The target is the prolyl 4-hydroxylase alpha subunit Fe(2+) 2OG dioxygenase domain-containing protein from Halteria grandinella.

Target sequence: MYSDKIVSQLKGNPVGQYDYTAPGQVPSEVVEKLIEYTEAQYKLSPTKEDDFKYQLLKKELIQLIGQDIFDKLASLFGVQVDEILLRRCEAHGKFINFHTDVSKKTLQVALNDNYEGGKLVYLTEGRVFAPERPTGSITIHSDDIVHGVTKLESGVRYGLFLLNKNN

Starting minibinder: STFEFVLDEGLTLDELQEQVMEIVTEFKDFDYKSFLIITLYFIGYYNVVVEALEEAEDEEEKEILEESIDQLEIIIKILKEVVEEAKQ

Backbone model:
């Protein structure tokens, strides 16, 4: 066991902030609506990109998930929601190198877990780790945490993102 | 489907090398710049541990910090070799 002093130093002055919220914060029927909407927008896309991103208006998200769930997400996020994205990634042997985000804070909702690879990996607190991301779970990270995504080996990976661009 | 690497007390050299190689295997598709970032991250952590050792007054804490420093030196050496190989 590392001493309490080392653990406290890493937690008190980490290279970025990471938070995880247990599954069940976003109900499965709401997750299914988000996936269905993402697929509908993907089918309408003229380019059909392997990493498809669709920007939502706040009112569009509220129509999809309801006011109560939106308020829960906004409360967990704790900062202004400046941008909302739905994301659809196909397995094409791509990965995302370790980086820090331009956005000041990011909240991600895992909309599915029936894919292989595509692990979200963080470098913080003296650790290298990929948290579990079951369907409906939430991760939140600040712009100073180094992270990446491993190669998506098979399947399609769906996500909902809330971004803060300004403090 | 989870992955985590954390320093543990009392690891043998072989056990430590195996744990570092789990990082390499997990990220085998990443380029050398990604392994350089991981290496630099552990160098930064090494400096934090050195500063903590300088401030430590408890002998048990000092021993833990000294072991962490030894382990981090090994980790950094292995990762530097991985970076050099990945440049090819």

All structures and binding outcomes here are computed, and none has been checked by experiment.

## Mutant 1

Problem: Would F27→V/I38→Y hurt the binder's grip on the target?

Solution: Yes, predicted binding weakens, so the starting design remains the current lead. Binder F27, in helix 1, rests against target F98, V121, V128 and T150, while I38, in helix 2, also meets F98. The mutant has no reliable placement. Valine may underfill this mostly hydrophobic patch, or tyrosine may crowd it.

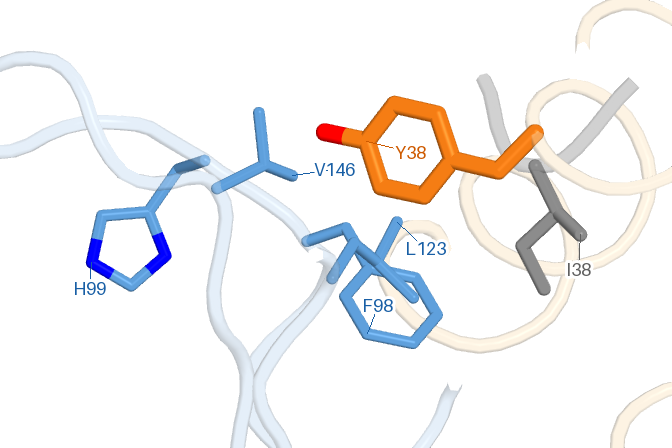
I38→Y overlaid on the earlier pose near target F98, H99, L123 and V146, with the old side chain gray, the new one orange and target residues blue. Each close-up shows one of several predicted models, with close polar atoms joined by dashes; a bond that most other predictions lack is treated as absent in the text.

## Mutant 2

Problem: Is F30→I/Y41→R bad news for binding?

Solution: Yes, modelled binding suffers, and the lead stands. Binder loop residue F30 lies against target F95, F98, V149 and T150. Binder Y41, in helix 2, touches target V15 and L123 and hydrogen-bonds to the backbone of T124 and G126. No dependable pose emerges, perhaps because neither isoleucine nor charged, flexible arginine replaces a flat ring.

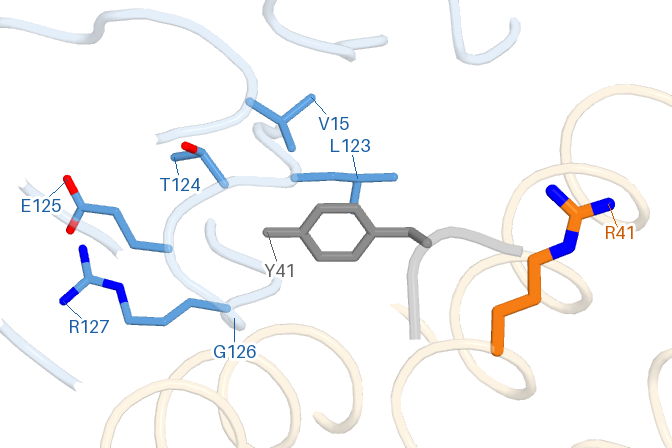
Y41→R overlaid on the earlier pose beside target V15, L123, T124 and G126.

## Mutant 3

Problem: If the current lead acquires S1→N/I37→F, which way does binding move?

Solution: Upward, by prediction, and this mutant becomes the lead. Binder position 1 only grazes target K119 before and after. In helix 2, F37 keeps isoleucine's contact with target F98 and also reaches L10. Binder Y41 gains target P14, and binder Y45 and V48 gain V15. The larger ring plausibly fills spare hydrophobic space, though neither swap is tested alone.

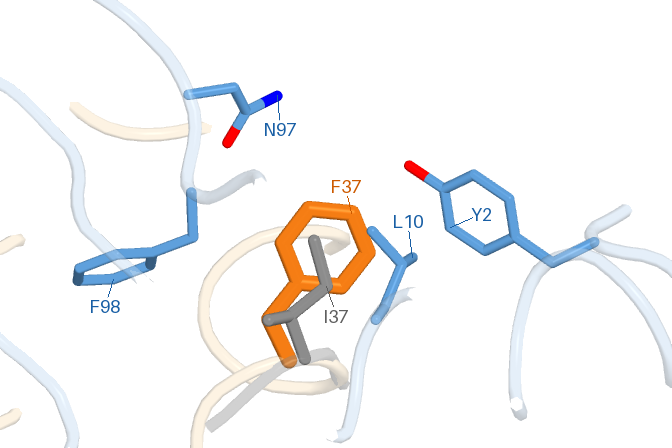
I37→F near target L10 and F98, with the old binder overlaid on the new pose.

## Mutant 4

Problem: Claim: N1→A/E4→Q makes a better binder than the current lead. Agree or disagree?

Solution: Disagree; it is predicted to bind far worse and is dropped. Binder N1 hardly meets the target, but E4, on the binder's strand, forms a salt bridge with target R127 and leans on F129. The mutant's position is uncertain. Glutamine has similar size but no charge, so the lost bridge is a likely cause.

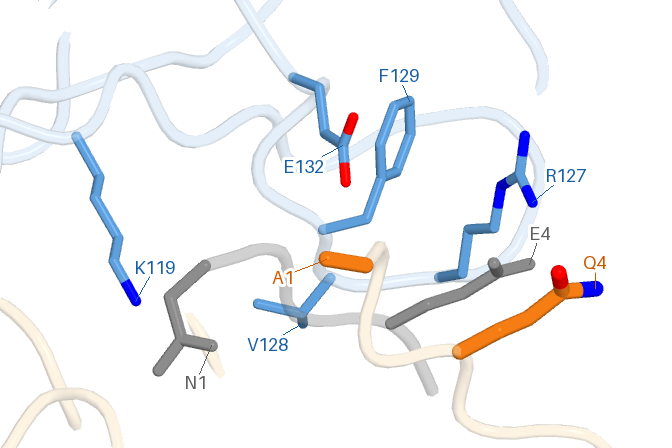
N1→A/E4→Q with target K119, R127 and F129.

## Mutant 5

Problem: Does binding go down after F27→L/S34→A?

Solution: Yes, computed binding falls sharply, and the lead is unchanged. The swaps remove the binder's ring against target F98, V121, V128 and T150, and the helix 2 hydroxyl that can hydrogen-bond to target N97. No convincing complex results. Leucine is hydrophobic but may lack the right shape, and alanine's side chain cannot hydrogen-bond.

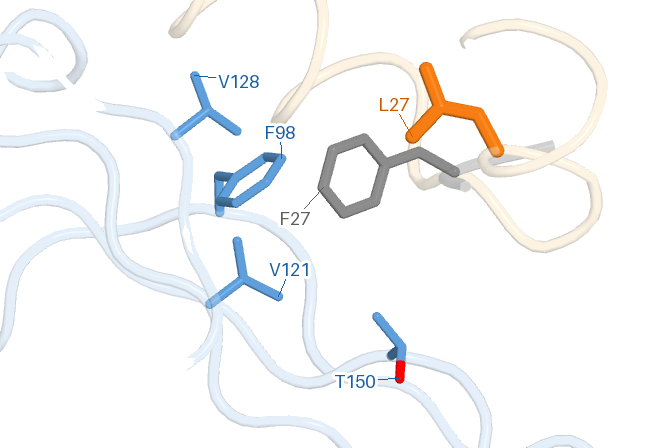
F27→L overlaid on the earlier pose among target F98, V121, V128 and T150.

## Mutant 6

Problem: A colleague thinks D8→N/A52→K/I64→A binds more poorly than the current lead. Is that so?

Solution: No, it is predicted to bind far more strongly, and all three swaps carry forward. These binder positions, in a loop, helix 2 and helix 3 respectively, make no steady target contact before or after. Elsewhere, binder S34 and V48 lose their packing on target F98 and V15. The contacts do not explain the gain.

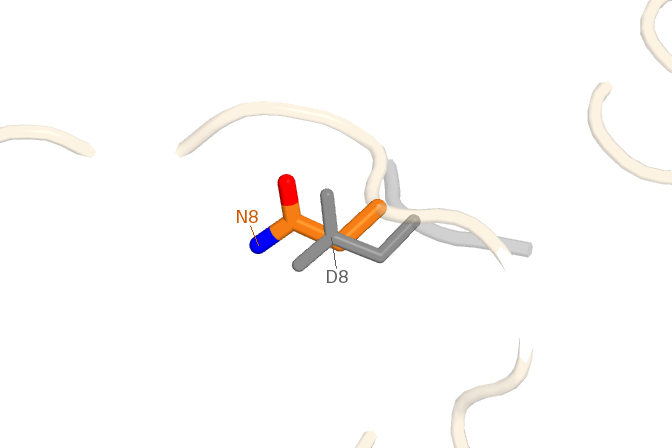
D8→N, with no target residue near enough to draw.

## Mutant 7

Problem: Would L40→M/Y46→A loosen the binder's hold?

Solution: Yes, greatly in the model, so neither swap is kept. In the current lead's helix 2, L40 touches target Q9, and Y46 touches target M1 and Y2. The mutant cannot be placed with confidence. Alanine may strip away useful packing, and flexible methionine may fit less snugly.

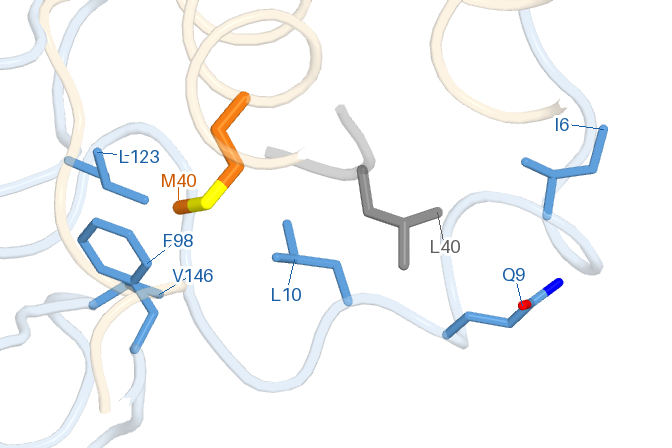
L40→M overlaid on the earlier pose near target I6, Q9 and L10.

## Mutant 8

Problem: Is F27→L/S34→A bad news on the current lead, which now carries N8, K52 and A64?

Solution: Yes, predicted binding again drops steeply, and the pair is rejected. Here binder F27 covers target V121, V128 and T150, and binder S34 hydrogen-bonds to target N97. The pose is again unresolved, suggesting that the ring, the hydroxyl or both still matter.

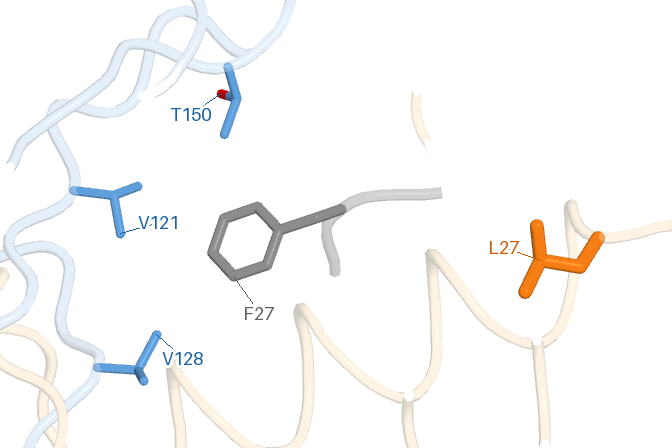
F27→L overlaid on the earlier pose beside target V121, V128 and T150.

## Mutant 9

Problem: Suppose the current lead takes on F30→I/S34→T. Where does binding go?

Solution: Far downward, the prediction says, and the lead stays. Binder F30 sits against target F95, F98 and T150, with binder S34 bonded to target N97. The mutant finds no trustworthy pose. Threonine retains a hydroxyl, though its methyl could interfere. F30→I has now appeared in two weaker mutants, which casts suspicion on losing the ring.

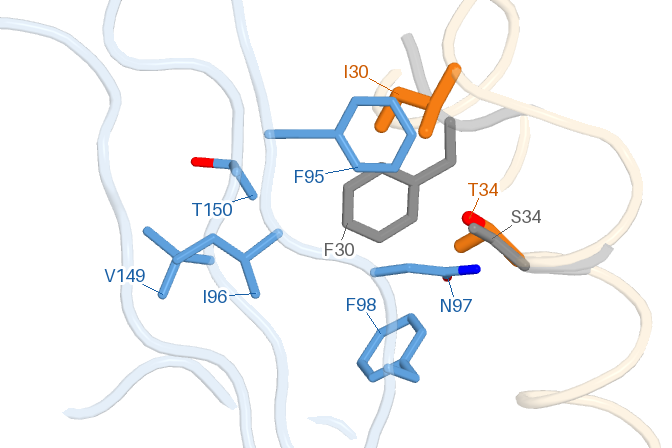
F30→I/S34→T overlaid on the earlier pose near target F95, N97, F98 and T150.

## Mutant 10

Problem: Claim: E26→K/K80→E improves on the current lead. Agree or disagree?

Solution: Disagree; expected binding is weaker, and the mutant is set aside. Binder E26, in helix 1, forms a salt bridge with target K119, whereas K26 has no steady contact. Binder position 80, in helix 3, only brushes target Y2 either way. Binder Y41 gains a hydrogen bond to target E125's backbone, and binder N47 leaves target Y2. Replacing attraction to K119 with a like charge probably accounts for the decline.

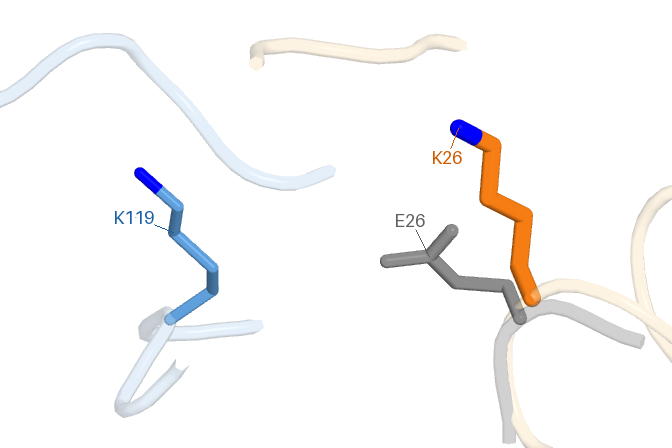
E26→K with target K119.

## Mutant 11

Problem: After E4→I/S34→A, does binding go down?

Solution: Yes, by a large predicted margin, so the lead holds. Binder I4 gives up target R127 and F129 and merely skims V128. Binder A34 trades the hydrogen bond to target N97 for packing on F98. Binder I38 and Y41 gain contacts, while T2, F37 and L40 lose some. Nonpolar side chains appear to be poor substitutes for these polar links.

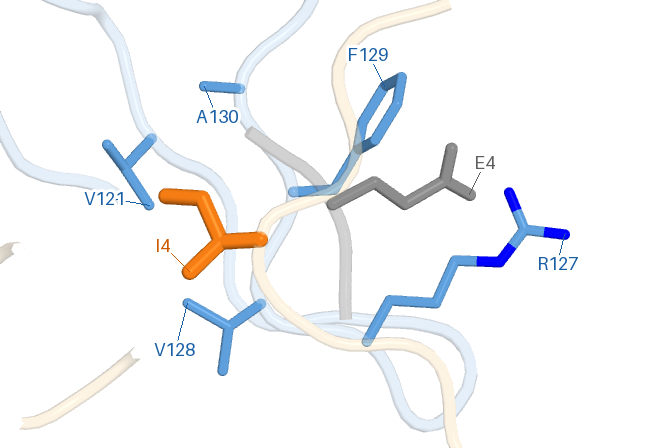
E4→I near target R127, V128 and F129.

## Mutant 12

Problem: Is a colleague right to expect poorer binding from V6→Q/F30→V?

Solution: Yes, modelled binding is much poorer, and both swaps are discarded. Binder loop position 6 still rests on target R127, but V30 loses the ring's contacts with target F95, F98 and T150. The nearby bond from binder S34 to target N97 also disappears. Valine seems too small to anchor this loop.

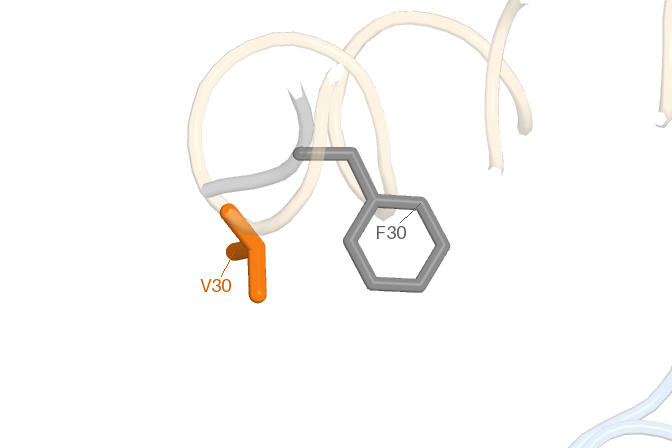
F30→V with the old binder overlaid on the new pose and no target residue close enough to show.

## Mutant 13

Problem: Would F27→Y/L40→V weaken the binder's grip?

Solution: Yes, severely by prediction, and the lead is retained. Binder F27 contacts target V121, V128 and T150, and binder L40 contacts target Q9. The mutant has no well-defined pose. Tyrosine keeps the ring, but its hydroxyl may not fit among the valines, and the shorter V40 may fall short of Q9.

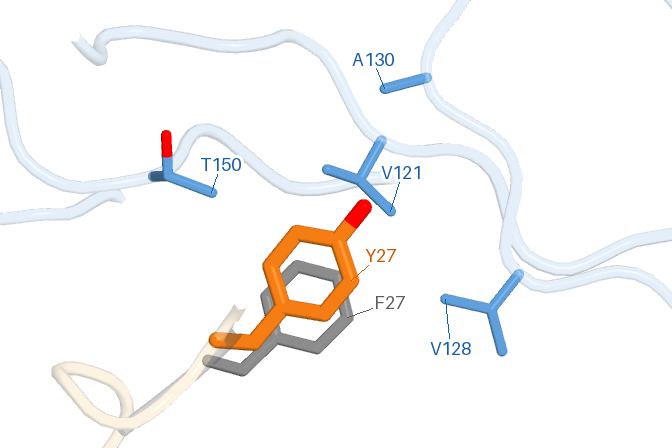
F27→Y beside target V121, V128 and T150.

## Mutant 14

Problem: Is V6→N/I43→M bad news for binding?

Solution: Yes, computed binding suffers heavily, and the mutant goes no further. Binder N6 loses valine's contact with target R127. In helix 2, M43 keeps target Y2 but loses I6. Binder F37, L40 and V50 also part from target K11, Q9 and M1, suggesting looser packing along the target's N-terminal stretch.

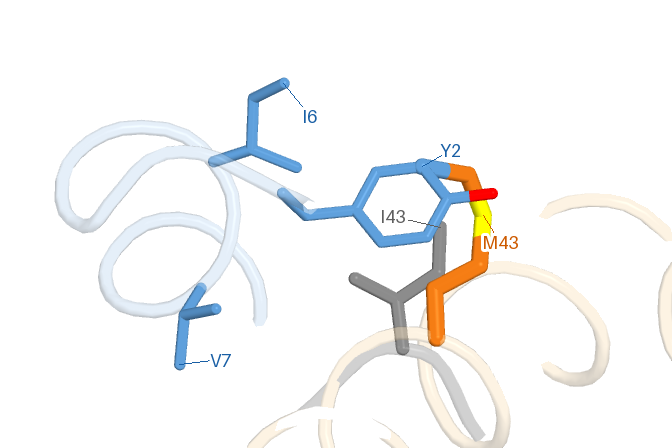
I43→M near target Y2, I6 and V7.

## Mutant 15

Problem: If the current lead gains E9→P/E60→I, which way does binding shift?

Solution: Upward in the prediction, making this the new lead. Neither binder position, 9 in a loop or 60 in helix 3, steadily touches the target before or after. Binder S34 regains packing on target F98. Proline might stiffen the loop, but the contacts offer little explanation.

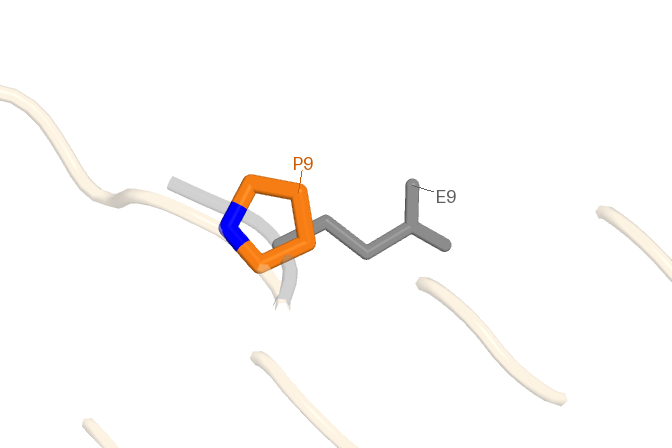
E9→P, with no target residue within drawing range.

## Mutant 16

Problem: Claim: T2→G/Y45→Q/V48→Y outperforms the current lead. Agree or disagree?

Solution: Disagree; predicted binding is far weaker, and the lead is kept. Binder T2 touches target E132. In helix 2, Y45 spans target P14, V15, E125 and G126, while V48 just skirts P14 and V15. The mutant's placement is unreliable. Losing the broad Y45 ring is a plausible cause, but a floppier G2 or bulkier Y48 could contribute.

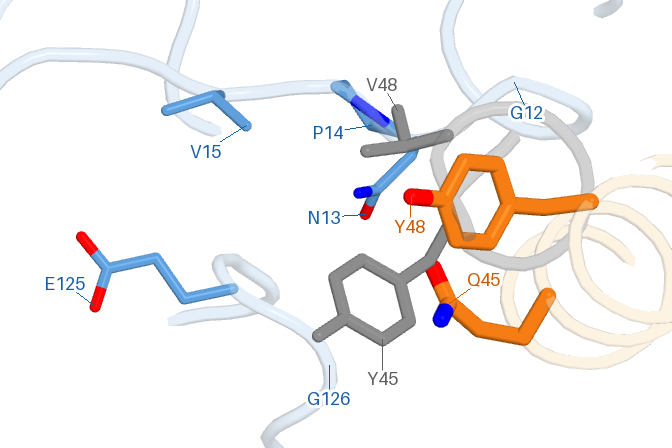
Y45→Q/V48→Y near target P14, V15, E125 and G126.

## What the predictions favor

The best design overall is mutant 15, carrying S1→N/D8→N/E9→P/I37→F/A52→K/E60→I/I64→A. It has a confidently modelled interface and is predicted to bind far better than the start.

Final sequence: NTFEFVLNPGLTLDELQEQVMEIVTEFKDFDYKSFLFITLYFIGYYNVVVEKLEEAEDEIEKEALEESIDQLEIIIKILKEVVEEAKQ

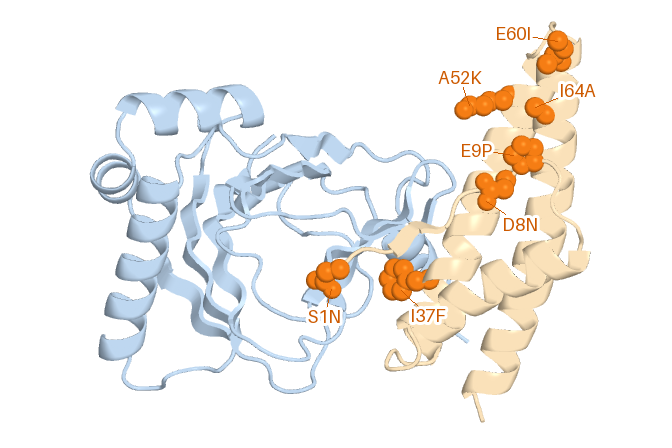
The final complex, with the target pale blue, the binder pale orange and side chains that differ from the start as orange spheres.

The predictions favor a binder strand that pairs with the target's, binder F3 and F5 making backbone hydrogen bonds to target A130 and V128. They also favor acidic side chains at binder 4 and 26, facing target R127 and K119, and serine at binder 34 for target N97.

Aromatic rings carry much of the packing. Binder F27 and F30 cover the patch formed by target F95, F98, V121, V128 and T150, and binder F37 ends up against target F98, H99 and V146. Binder Y41 and Y45 lie across target P14 and the turn around G126, where Y41 also hydrogen-bonds to the backbone.

The predictions argue against shrinking these rings, adding a hydroxyl at binder 27, removing the acidic charges, or disturbing binder V6, L40, I43 and Y46. Because every mutant combines swaps, each single-position preference is an inference. Positions away from the interface are worth varying too, since they bring predicted gains that the contacts leave unexplained.